Interviewer: What chemical problem does this site on L-threonylcarbamoyladenylate synthase, from an Actinomycetes bacterium, pose for a binder?

Designer: It combines a hydrophobic patch of valine, leucine and proline with exposed strand backbone and polar loops. A binder has to cover the greasy surface without burying polar groups that lack partners. The structures and all effects on binding discussed here are computed predictions, not measurements.

Interviewer: The target sequence is: MVIALEPALQALREGRPIVLPTDTVYGVGVMPAVPGAVAALFRAKGRSGTNPLPVLGASVEALAGVADFDPVARRLARRFWPGPLTLVLRRAEGWFYDLGGKDRATVGVRVPACGIAREILVQAGPLAVSSANRAGGAPATTVAEAREALGRSIEVYIDGGVKAGAASTVLSLVGPPVVLREGDIPASKLLGREEHAG

The starting minibinder, 80 residues long, is: RMNRREQRREFRRLLRRFRRSLRLYWRAQGGSEDDEEAAENGGLTNEQLLELFRLILRVNGVDEDDVDDIMDMYREYLAQ

A model of the two together, with the target as the first chain:
Amino acid sequence: MVIALEPALQALREGRPIVLPTDTVYGVGVMPAVPGAVAALFRAKGRSGTNPLPVLGASVEALAGVADFDPVARRLARRFWPGPLTLVLRRAEGWFYDLGGKDRATVGVRVPACGIAREILVQAGPLAVSSANRAGGAPATTVAEAREALGRSIEVYIDGGVKAGAASTVLSLVGPPVVLREGDIPASKLLGREEHAG
Amino acid sequence: RMNRREQRREFRRLLRRFRRSLRLYWRAQGGSEDDEEAAENGGLTNEQLLELFRLILRVNGVDEDDVDDIMDMYREYLAQ
């Protein structure tokens, strides 16, 4: 892929959101550690910012600074990442950046199956990401839809073609392994006994 | 922000999904469907159930302004 990423990286470092493709739909993302960045993301979407954002990363290693990966989490990551599985984990010690909402103890994390997204994540580090639509709107499956929805509130749009994948499945590993939202990966694939046998 | 009727509708919808998830969890650890109470609550304590249901509300897009009200409905449900 030959996409000039420097404008995107500059925007991210300055706390400004960018639009990027993912393996599900187009997302709007910020560096959560930059003061005011998450608030800027919520402003771009026209939301008062209430639900905590998930964090996407390039790898388990990159996300280990964000969330605490126990052996079960690592095994599921090896099996399903890159891919449409979000794991809700306890935050890594010292990682307390505002993701929206009131929960400061947990975080949803994922490694997306999208080469363009992963390249951005390698260079920028983990990003807090929401779907690229205004509040109440349908998620964007093309960069044109994202531009129509978010307009000039976003400076940088990265085109990765059509992105219309099913939503991620969300599994909590904070305590017992319970599916919080079933998406592309059936719950039965996550909770079978083979998950423990290795 | 939802009104009370909308909150009750959302509570019932998400409770149904949560009970389905708890049943899958119970089966995955080898639990018997013959233990009806454990199949309904996954064999989990009320404290664990409250923590998980709050996560379900957030993951499924319930606004923080509504979360505490819906959690009160769940606390009442568990007390019965």
């Amino acid at each position: 892929m030959v996409i000039a990423l420097e404008p995107a990286l500059q925007a991210l470092r300055e706390g400004r959101p960018i639009v990027l493709p993912t393996d599900t739909v187009y997302g709007v993302g910020v560096m959560p550690a930059v003061p005011g960045a998450v608030a800027a993301l919520f402003r771009a979407k026209g939301r008062s910012g209430t639900n905590p954002l998930p964090v996407l990363g390039a790898s388990v290693e990159a996300l280990a600074g964000v969330a605490d990966f126990d052996p079960v989490a690592r095994r599921l990551a090896r099996r399903f990442w890159p891919g449409p599985l979000t794991l809700v984990l306890r935050r890594a010690e010292g990682w307390f950046y505002d993701l929206g909402g009131k929960d400061r103890a947990t975080v949803g994390v994922r490694v997306p199956a999208c080469g363009i997204a992963r390249e951005i994540l390698v260079q920028a580090g983990p990003l807090a990401v929401s779907s690229a639509n205004r509040a109440g709107g349908a998620p964007a499956t093309t960069v044109a839809e994202a531009r129509e929805a978010l307009g000039r509130s976003i400076e940088v749009y990265i085109d990765g073609g059509v992105k219309a994948g099913a939503a991620s499945t969300v599994l909590s590993l904070v305590g017992p392994p319970v599916v919080l939202r079933e998406g592309d990966i059936p719950a039965s694939k996550l909770l079978g006994r083979e998950e423990h046998a290795g | 922000r939802m009104n009370r009727r909308e909150q009750r509708r959302e509570f019932r919808r998400l409770l149904r999904r949560f009970r389905r998830s708890l049943r899958l969890y119970w089966r995955a650890q080898g639990g018997s469907e013959d233990d009806e109470e454990a199949a309904e609550n996954g064999g989990l304590t009320n404290e664990q159930l409250l923590e998980l249901f709050r996560l379900i509300l957030r993951v499924n897009g319930v606004d923080e302004d509504d979360v505490d009200d819906i959690m009160d409905m769940y606390r009442e449900y568990l007390a019965q």

How do they fit together?

Designer: From the binder's third helix, L52, L55, I56 and V59 cover the target's strands around V178 and L180. Binder Y25 and L44 meet target P176, and binder A28 touches target L191. The binder's S21 and N60 hydrogen-bond to strand backbone, while its G61, D63 and E64 reach the target's loops. Each round mutates the template, meaning the best design so far, and is compared with it.

Interviewer: The opening round is E64Q, in the binder's fourth helix. What happens?

Designer: It ranks far lower. E64 lies against target T50 and K102, whereas glutamine finds no lasting partner. Binder Y25 also loses target V178, and binder A28 loses target L191. The two side chains are similar in size, so the negative charge near the lysine may be what matters.

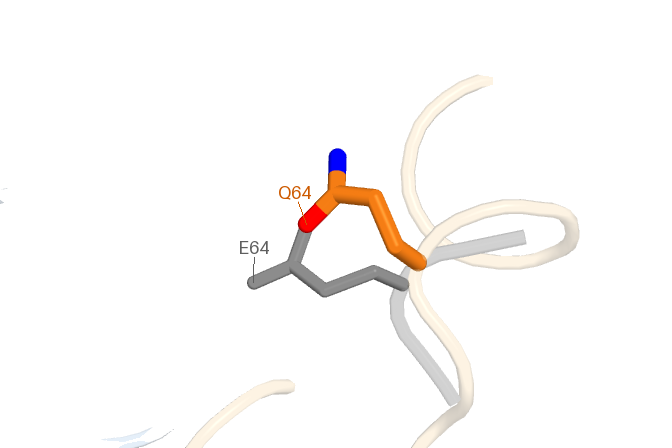
E64Q, with the old binder laid onto the new pose, shows the old side chain in gray and the new in orange, with no target residue, otherwise blue, near enough to draw. Each close-up shows one of several predicted models, with close polar atoms joined by dashes; only those that persist from model to model count as bonds in the text.

Interviewer: And V67I, in the same helix?

Designer: The variant is predicted to bind much worse. Neither residue keeps contact with the target, yet target V178 exchanges binder Y25 for F18. The extra carbon might disturb the binder's own packing, but local contacts offer no explanation.

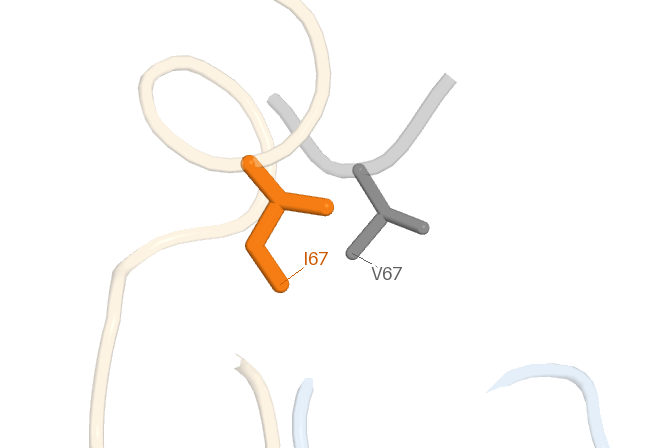
V67I is shown with no target residue close enough to draw.

Interviewer: What about N60I, in the third helix?

Designer: It ranks far worse, and the binder can no longer be placed reliably. N60 hydrogen-bonds to the backbone of target L180. Isoleucine's side chain cannot do that, and I infer that a branched hydrocarbon is a poor neighbor for this polar strand edge.

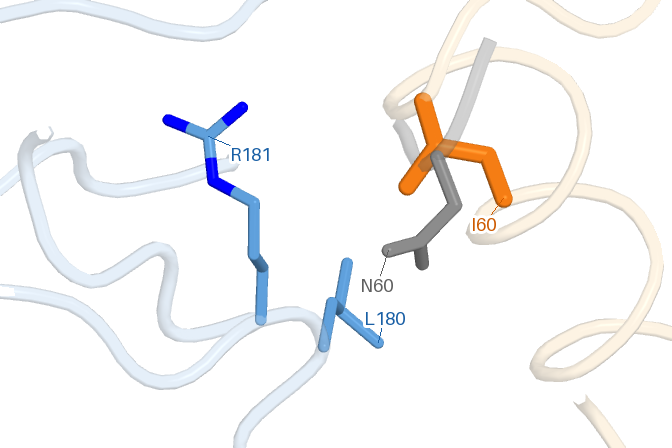
N60I is laid onto the earlier design's pose beside target L180 and R181.

Interviewer: How does A28I/G30Y fare, in the first helix and the following loop?

Designer: It is expected to be a much weaker binder. Isoleucine extends alanine's contact with target L191 to S188 and G192, and binder V62 gains a backbone hydrogen bond to target N51. Position 30 stays off the target either way. Broader contact is no guarantee, then, though the cost could come from either the bulkier isoleucine or the loss of a flexible glycine.

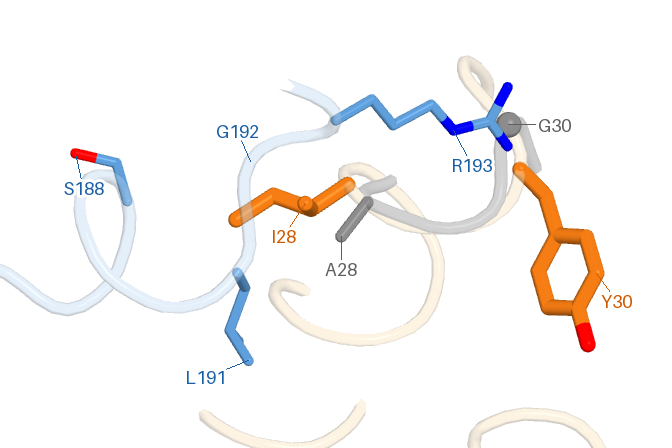
A28I/G30Y is shown with target S188, L191, G192 and R193.

Interviewer: And Y25W/A28L, both in the first helix?

Designer: That pair ranks far lower, with no dependable binding arrangement. In the template, Y25 spreads across target P176, P177 and V178, and A28 sits against target L191. Enlarging both may crowd this face, but their effects cannot be separated.

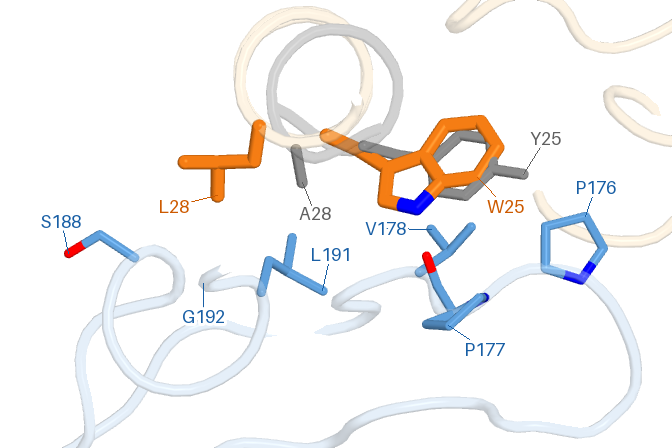
Y25W/A28L is shown with target P176, P177, V178, S188, L191 and G192.

Interviewer: What does S21N do, a turn back along that helix?

Designer: The design is predicted to bind far worse. Serine hydrogen-bonds to the backbone of target V179, while asparagine merely rests against that residue. Binder F18 replaces Y25 at target V178, and binder A28 leaves target L191. The short hydroxyl probably fits a gap that the longer amide cannot.

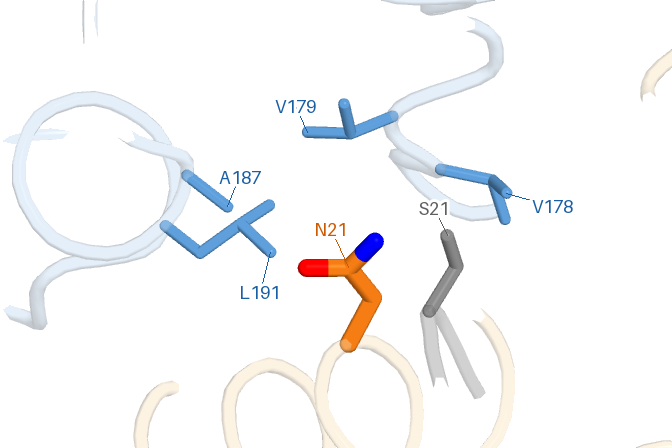
S21N is shown with target V178, V179, A187 and L191.

Interviewer: Next is V62A/E64V, where the loop enters the fourth helix.

Designer: It ranks much worse. Position 62 only grazes target N51 before and after. Valine at 64 gives up target K102 and scarcely reaches T50, although binder R58 settles against target N51. This fits a need for glutamate at 64, but V62A could contribute.

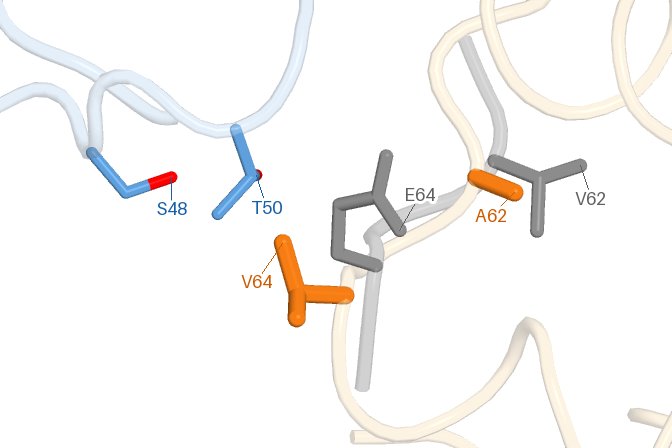
V62A/E64V, with the old binder laid onto the new pose, is shown with target S48 and T50.

Interviewer: How about L52I, in the third helix?

Designer: The result is expected to be a far weaker binder. Both isomers touch target V178, but binder Y25 loses its hold on that valine. Isoleucine branches closer to the backbone, so leucine's particular shape may be what lets these neighbors fit together.

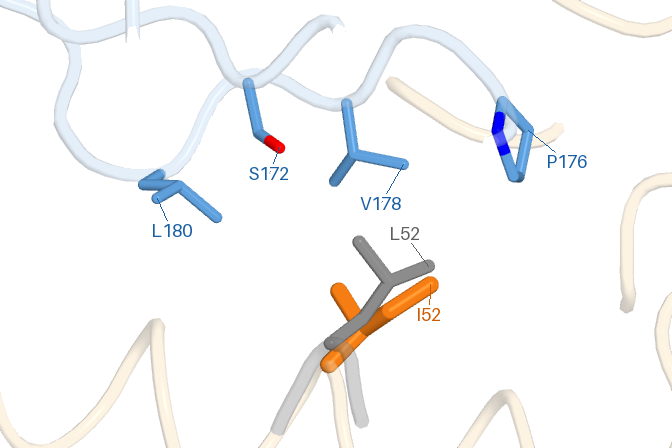
L52I is shown with target S172, P176, V178 and L180.

Interviewer: And D63G, in the loop after that helix?

Designer: It ranks far lower. Aspartate leans on target T50, and glycine loses that contact. Binder F18 gains target V178 and binder R58 gains target N51, but binder Y25 and A28 slip from target V178 and L191. Glycine may loosen the loop enough to alter how the whole binder sits.

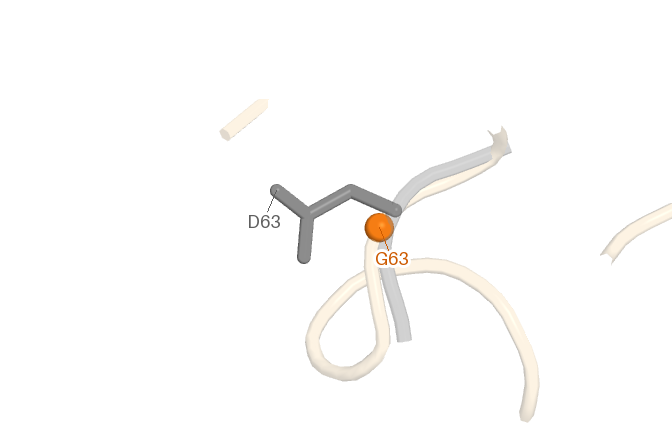
D63G is shown with the old binder laid onto the new pose and no target residue near enough to draw.

Interviewer: Back at position 52, what comes of L52E?

Designer: It is predicted to bind much worse. Glutamate keeps target V178 and adds a hydrogen bond to target S172, while binder V62 bonds through its backbone to target N51. Yet binder Y25 again loses V178, this time with F18 moving in. As with isoleucine, leucine's fit seems hard to replace, and a charge on this greasy patch probably adds a cost.

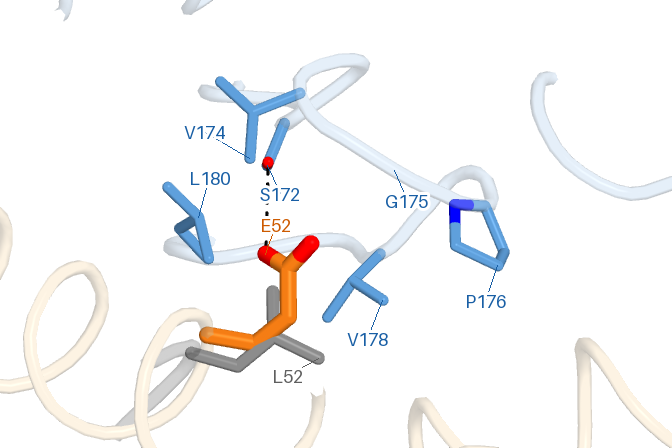
L52E is shown with target S172, V174, G175, P176, V178 and L180.

Interviewer: What about V62L/E64Q?

Designer: It ranks far worse, and its placement is too uncertain to assign contacts. In the template, V62 brushes target N51 and E64 meets target T50 and K102. E64Q is already costly alone, so this says little about leucine at 62.

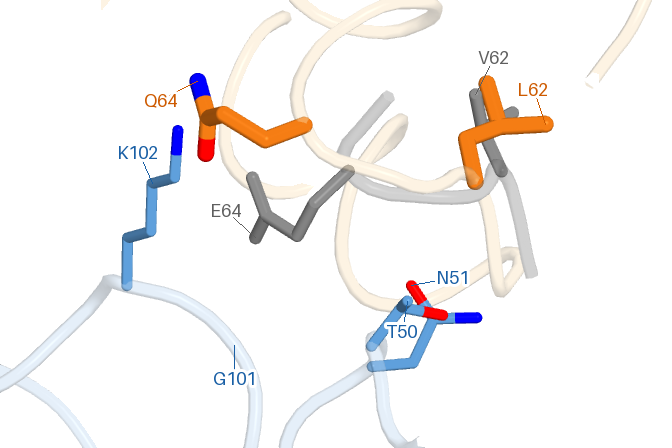
V62L/E64Q is laid onto the earlier design's pose beside target T50, N51, G101 and K102.

Interviewer: And N41T/R58Q, in the second and third helices?

Designer: This pair ranks higher and becomes the template. R58 only skims target N51, P52, K102 and D103. Glutamine nestles against N51 and makes a backbone hydrogen bond with it, as does binder V62. Position 41 has no lasting target contact in either form. A shorter, neutral side chain may suit a loop near a lysine, but neither mutation is tested alone.

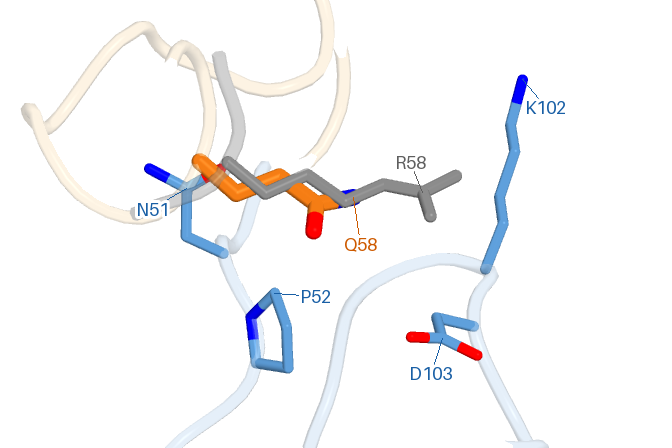
R58Q is shown with target N51, P52, K102 and D103.

Interviewer: On that template, what does V59I do?

Designer: It is expected to be a much weaker binder. Isoleucine touches the same target residues as valine, namely V170, L180 and R181, so the contacts do not explain the drop. There may simply be no room for another carbon.

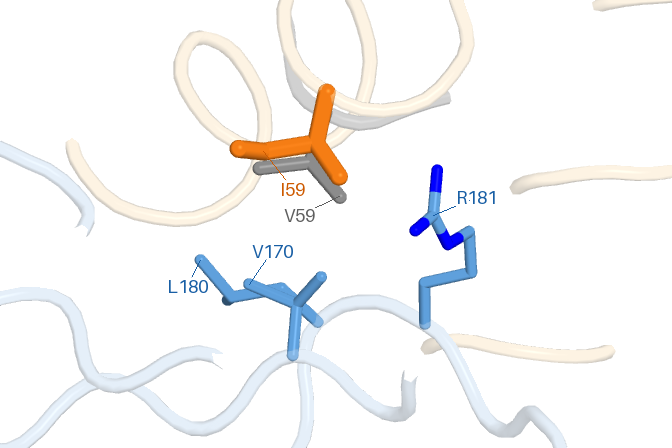
V59I is shown with target V170, L180 and R181.

Interviewer: And F18Y, in the first helix?

Designer: That ranks far lower. Phenylalanine hardly reaches target V178, whereas tyrosine presses against it and hydrogen-bonds to the backbone of target V179. The binder shifts, losing the bond from its S21 to that same backbone, the bond from its V62 to target N51, and a salt bridge between its R20 and target E182. The new hydroxyl appears to compete with serine for the strand.

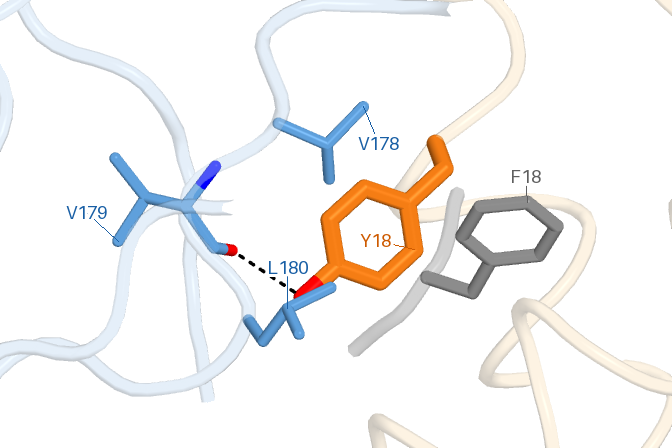
F18Y is shown with target V178, V179 and L180.

Interviewer: How does A28N/L44I turn out?

Designer: It is predicted to bind far worse. Asparagine keeps target L191 and adds a hydrogen bond to its backbone, while isoleucine, in a binder loop, retains target P176. Binder F18 and L24 gain target V178 and L191 respectively, but binder Y25 loses V178 and the R20 salt bridge goes. Either mutation could be unsettling the first helix.

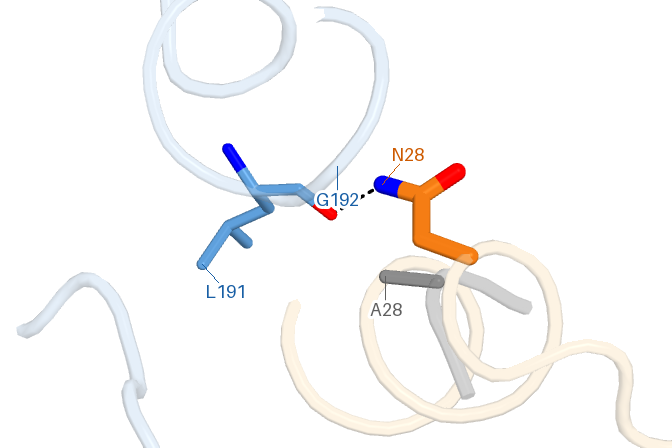
A28N is shown with target L191 and G192.

Interviewer: What happens with N60E?

Designer: It is expected to be a stronger binder, and it is carried forward. Position 60 gives up its hydrogen bond to the backbone of target L180 and only lightly touches target R181. Binder R17 now bonds to that backbone, and binder L55 gains target V88. Glutamate may help position R17 or complement the target's arginine. Together with N60I, this suggests that polarity matters here more than asparagine's own bond.

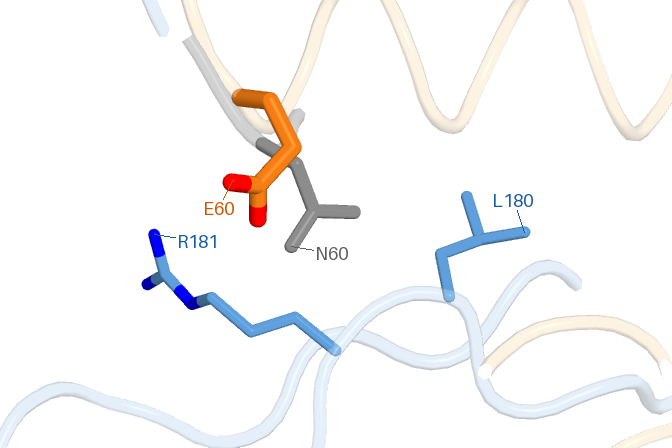
N60E is shown with target L180 and R181.

Interviewer: And L24M, in the first helix?

Designer: It ranks about the same, so the template keeps leucine. L24 grazes target A187 and L191, while methionine lies against target A187 and S188. This edge seems to tolerate a flexible hydrophobic substitute without rewarding it.

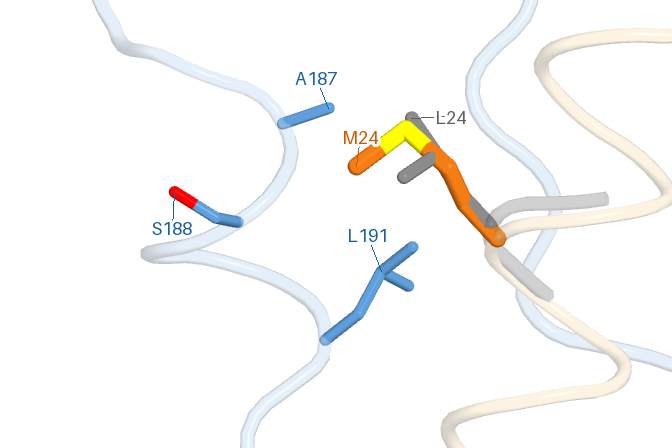
L24M is shown with target A187, S188 and L191.

Interviewer: What about R20P, also in that helix?

Designer: It ranks much worse. R20 has no persistent target contact in this template, nor does proline, but the binder changes position. Proline lacks the backbone hydrogen a helix needs, so it probably distorts the stretch carrying R17 and S21.

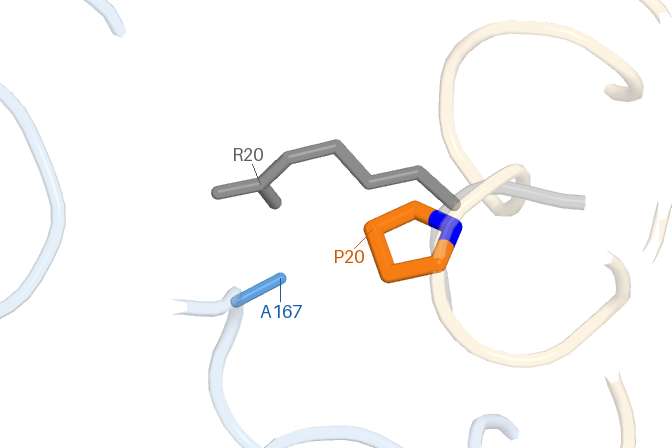
R20P, with the old binder laid onto the new pose, is shown with target A167.

Interviewer: Which design is best overall?

Designer: The one carrying N41T/R58Q/N60E. It is predicted to bind far better than the start, with a confidently modelled interface in which binder Q58 now rests against target P52.

Its sequence is: RMNRREQRREFRRLLRRFRRSLRLYWRAQGGSEDDEEAAETGGLTNEQLLELFRLILQVEGVDEDDVDDIMDMYREYLAQ

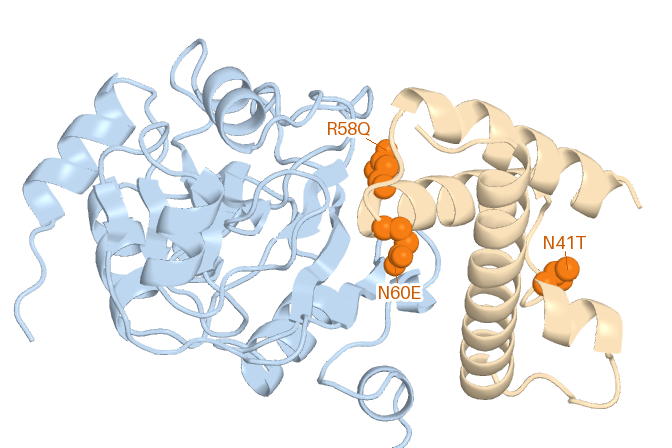
The final complex shows the target in pale blue and the binder in pale orange, with side chains that differ from the start as orange spheres.

Interviewer: So what does this target want from a binder?

Designer: The predictions favor closely fitted hydrophobic side chains over the target's strands: L52 at V178, L55 and I56 at L180, and V59 among V170, L180 and R181. Beside them, the binder's aromatic Y25 and aliphatic L44 cover target P176, and its small A28 meets target L191. Even isoleucine is disfavored at 52 and 59.

For the exposed backbone, they favor the binder's short S21 hydroxyl at target V179 and its R17 at target L180, with glutamate nearby at 60. Facing the target's loops, they favor acidic D63 and E64, and glutamine at 58, tested only alongside T41.

They argue against a hydrophobic residue at 60, glycine at 63 and proline within the first helix, and against new hydrogen bonds that come at the expense of the existing fit.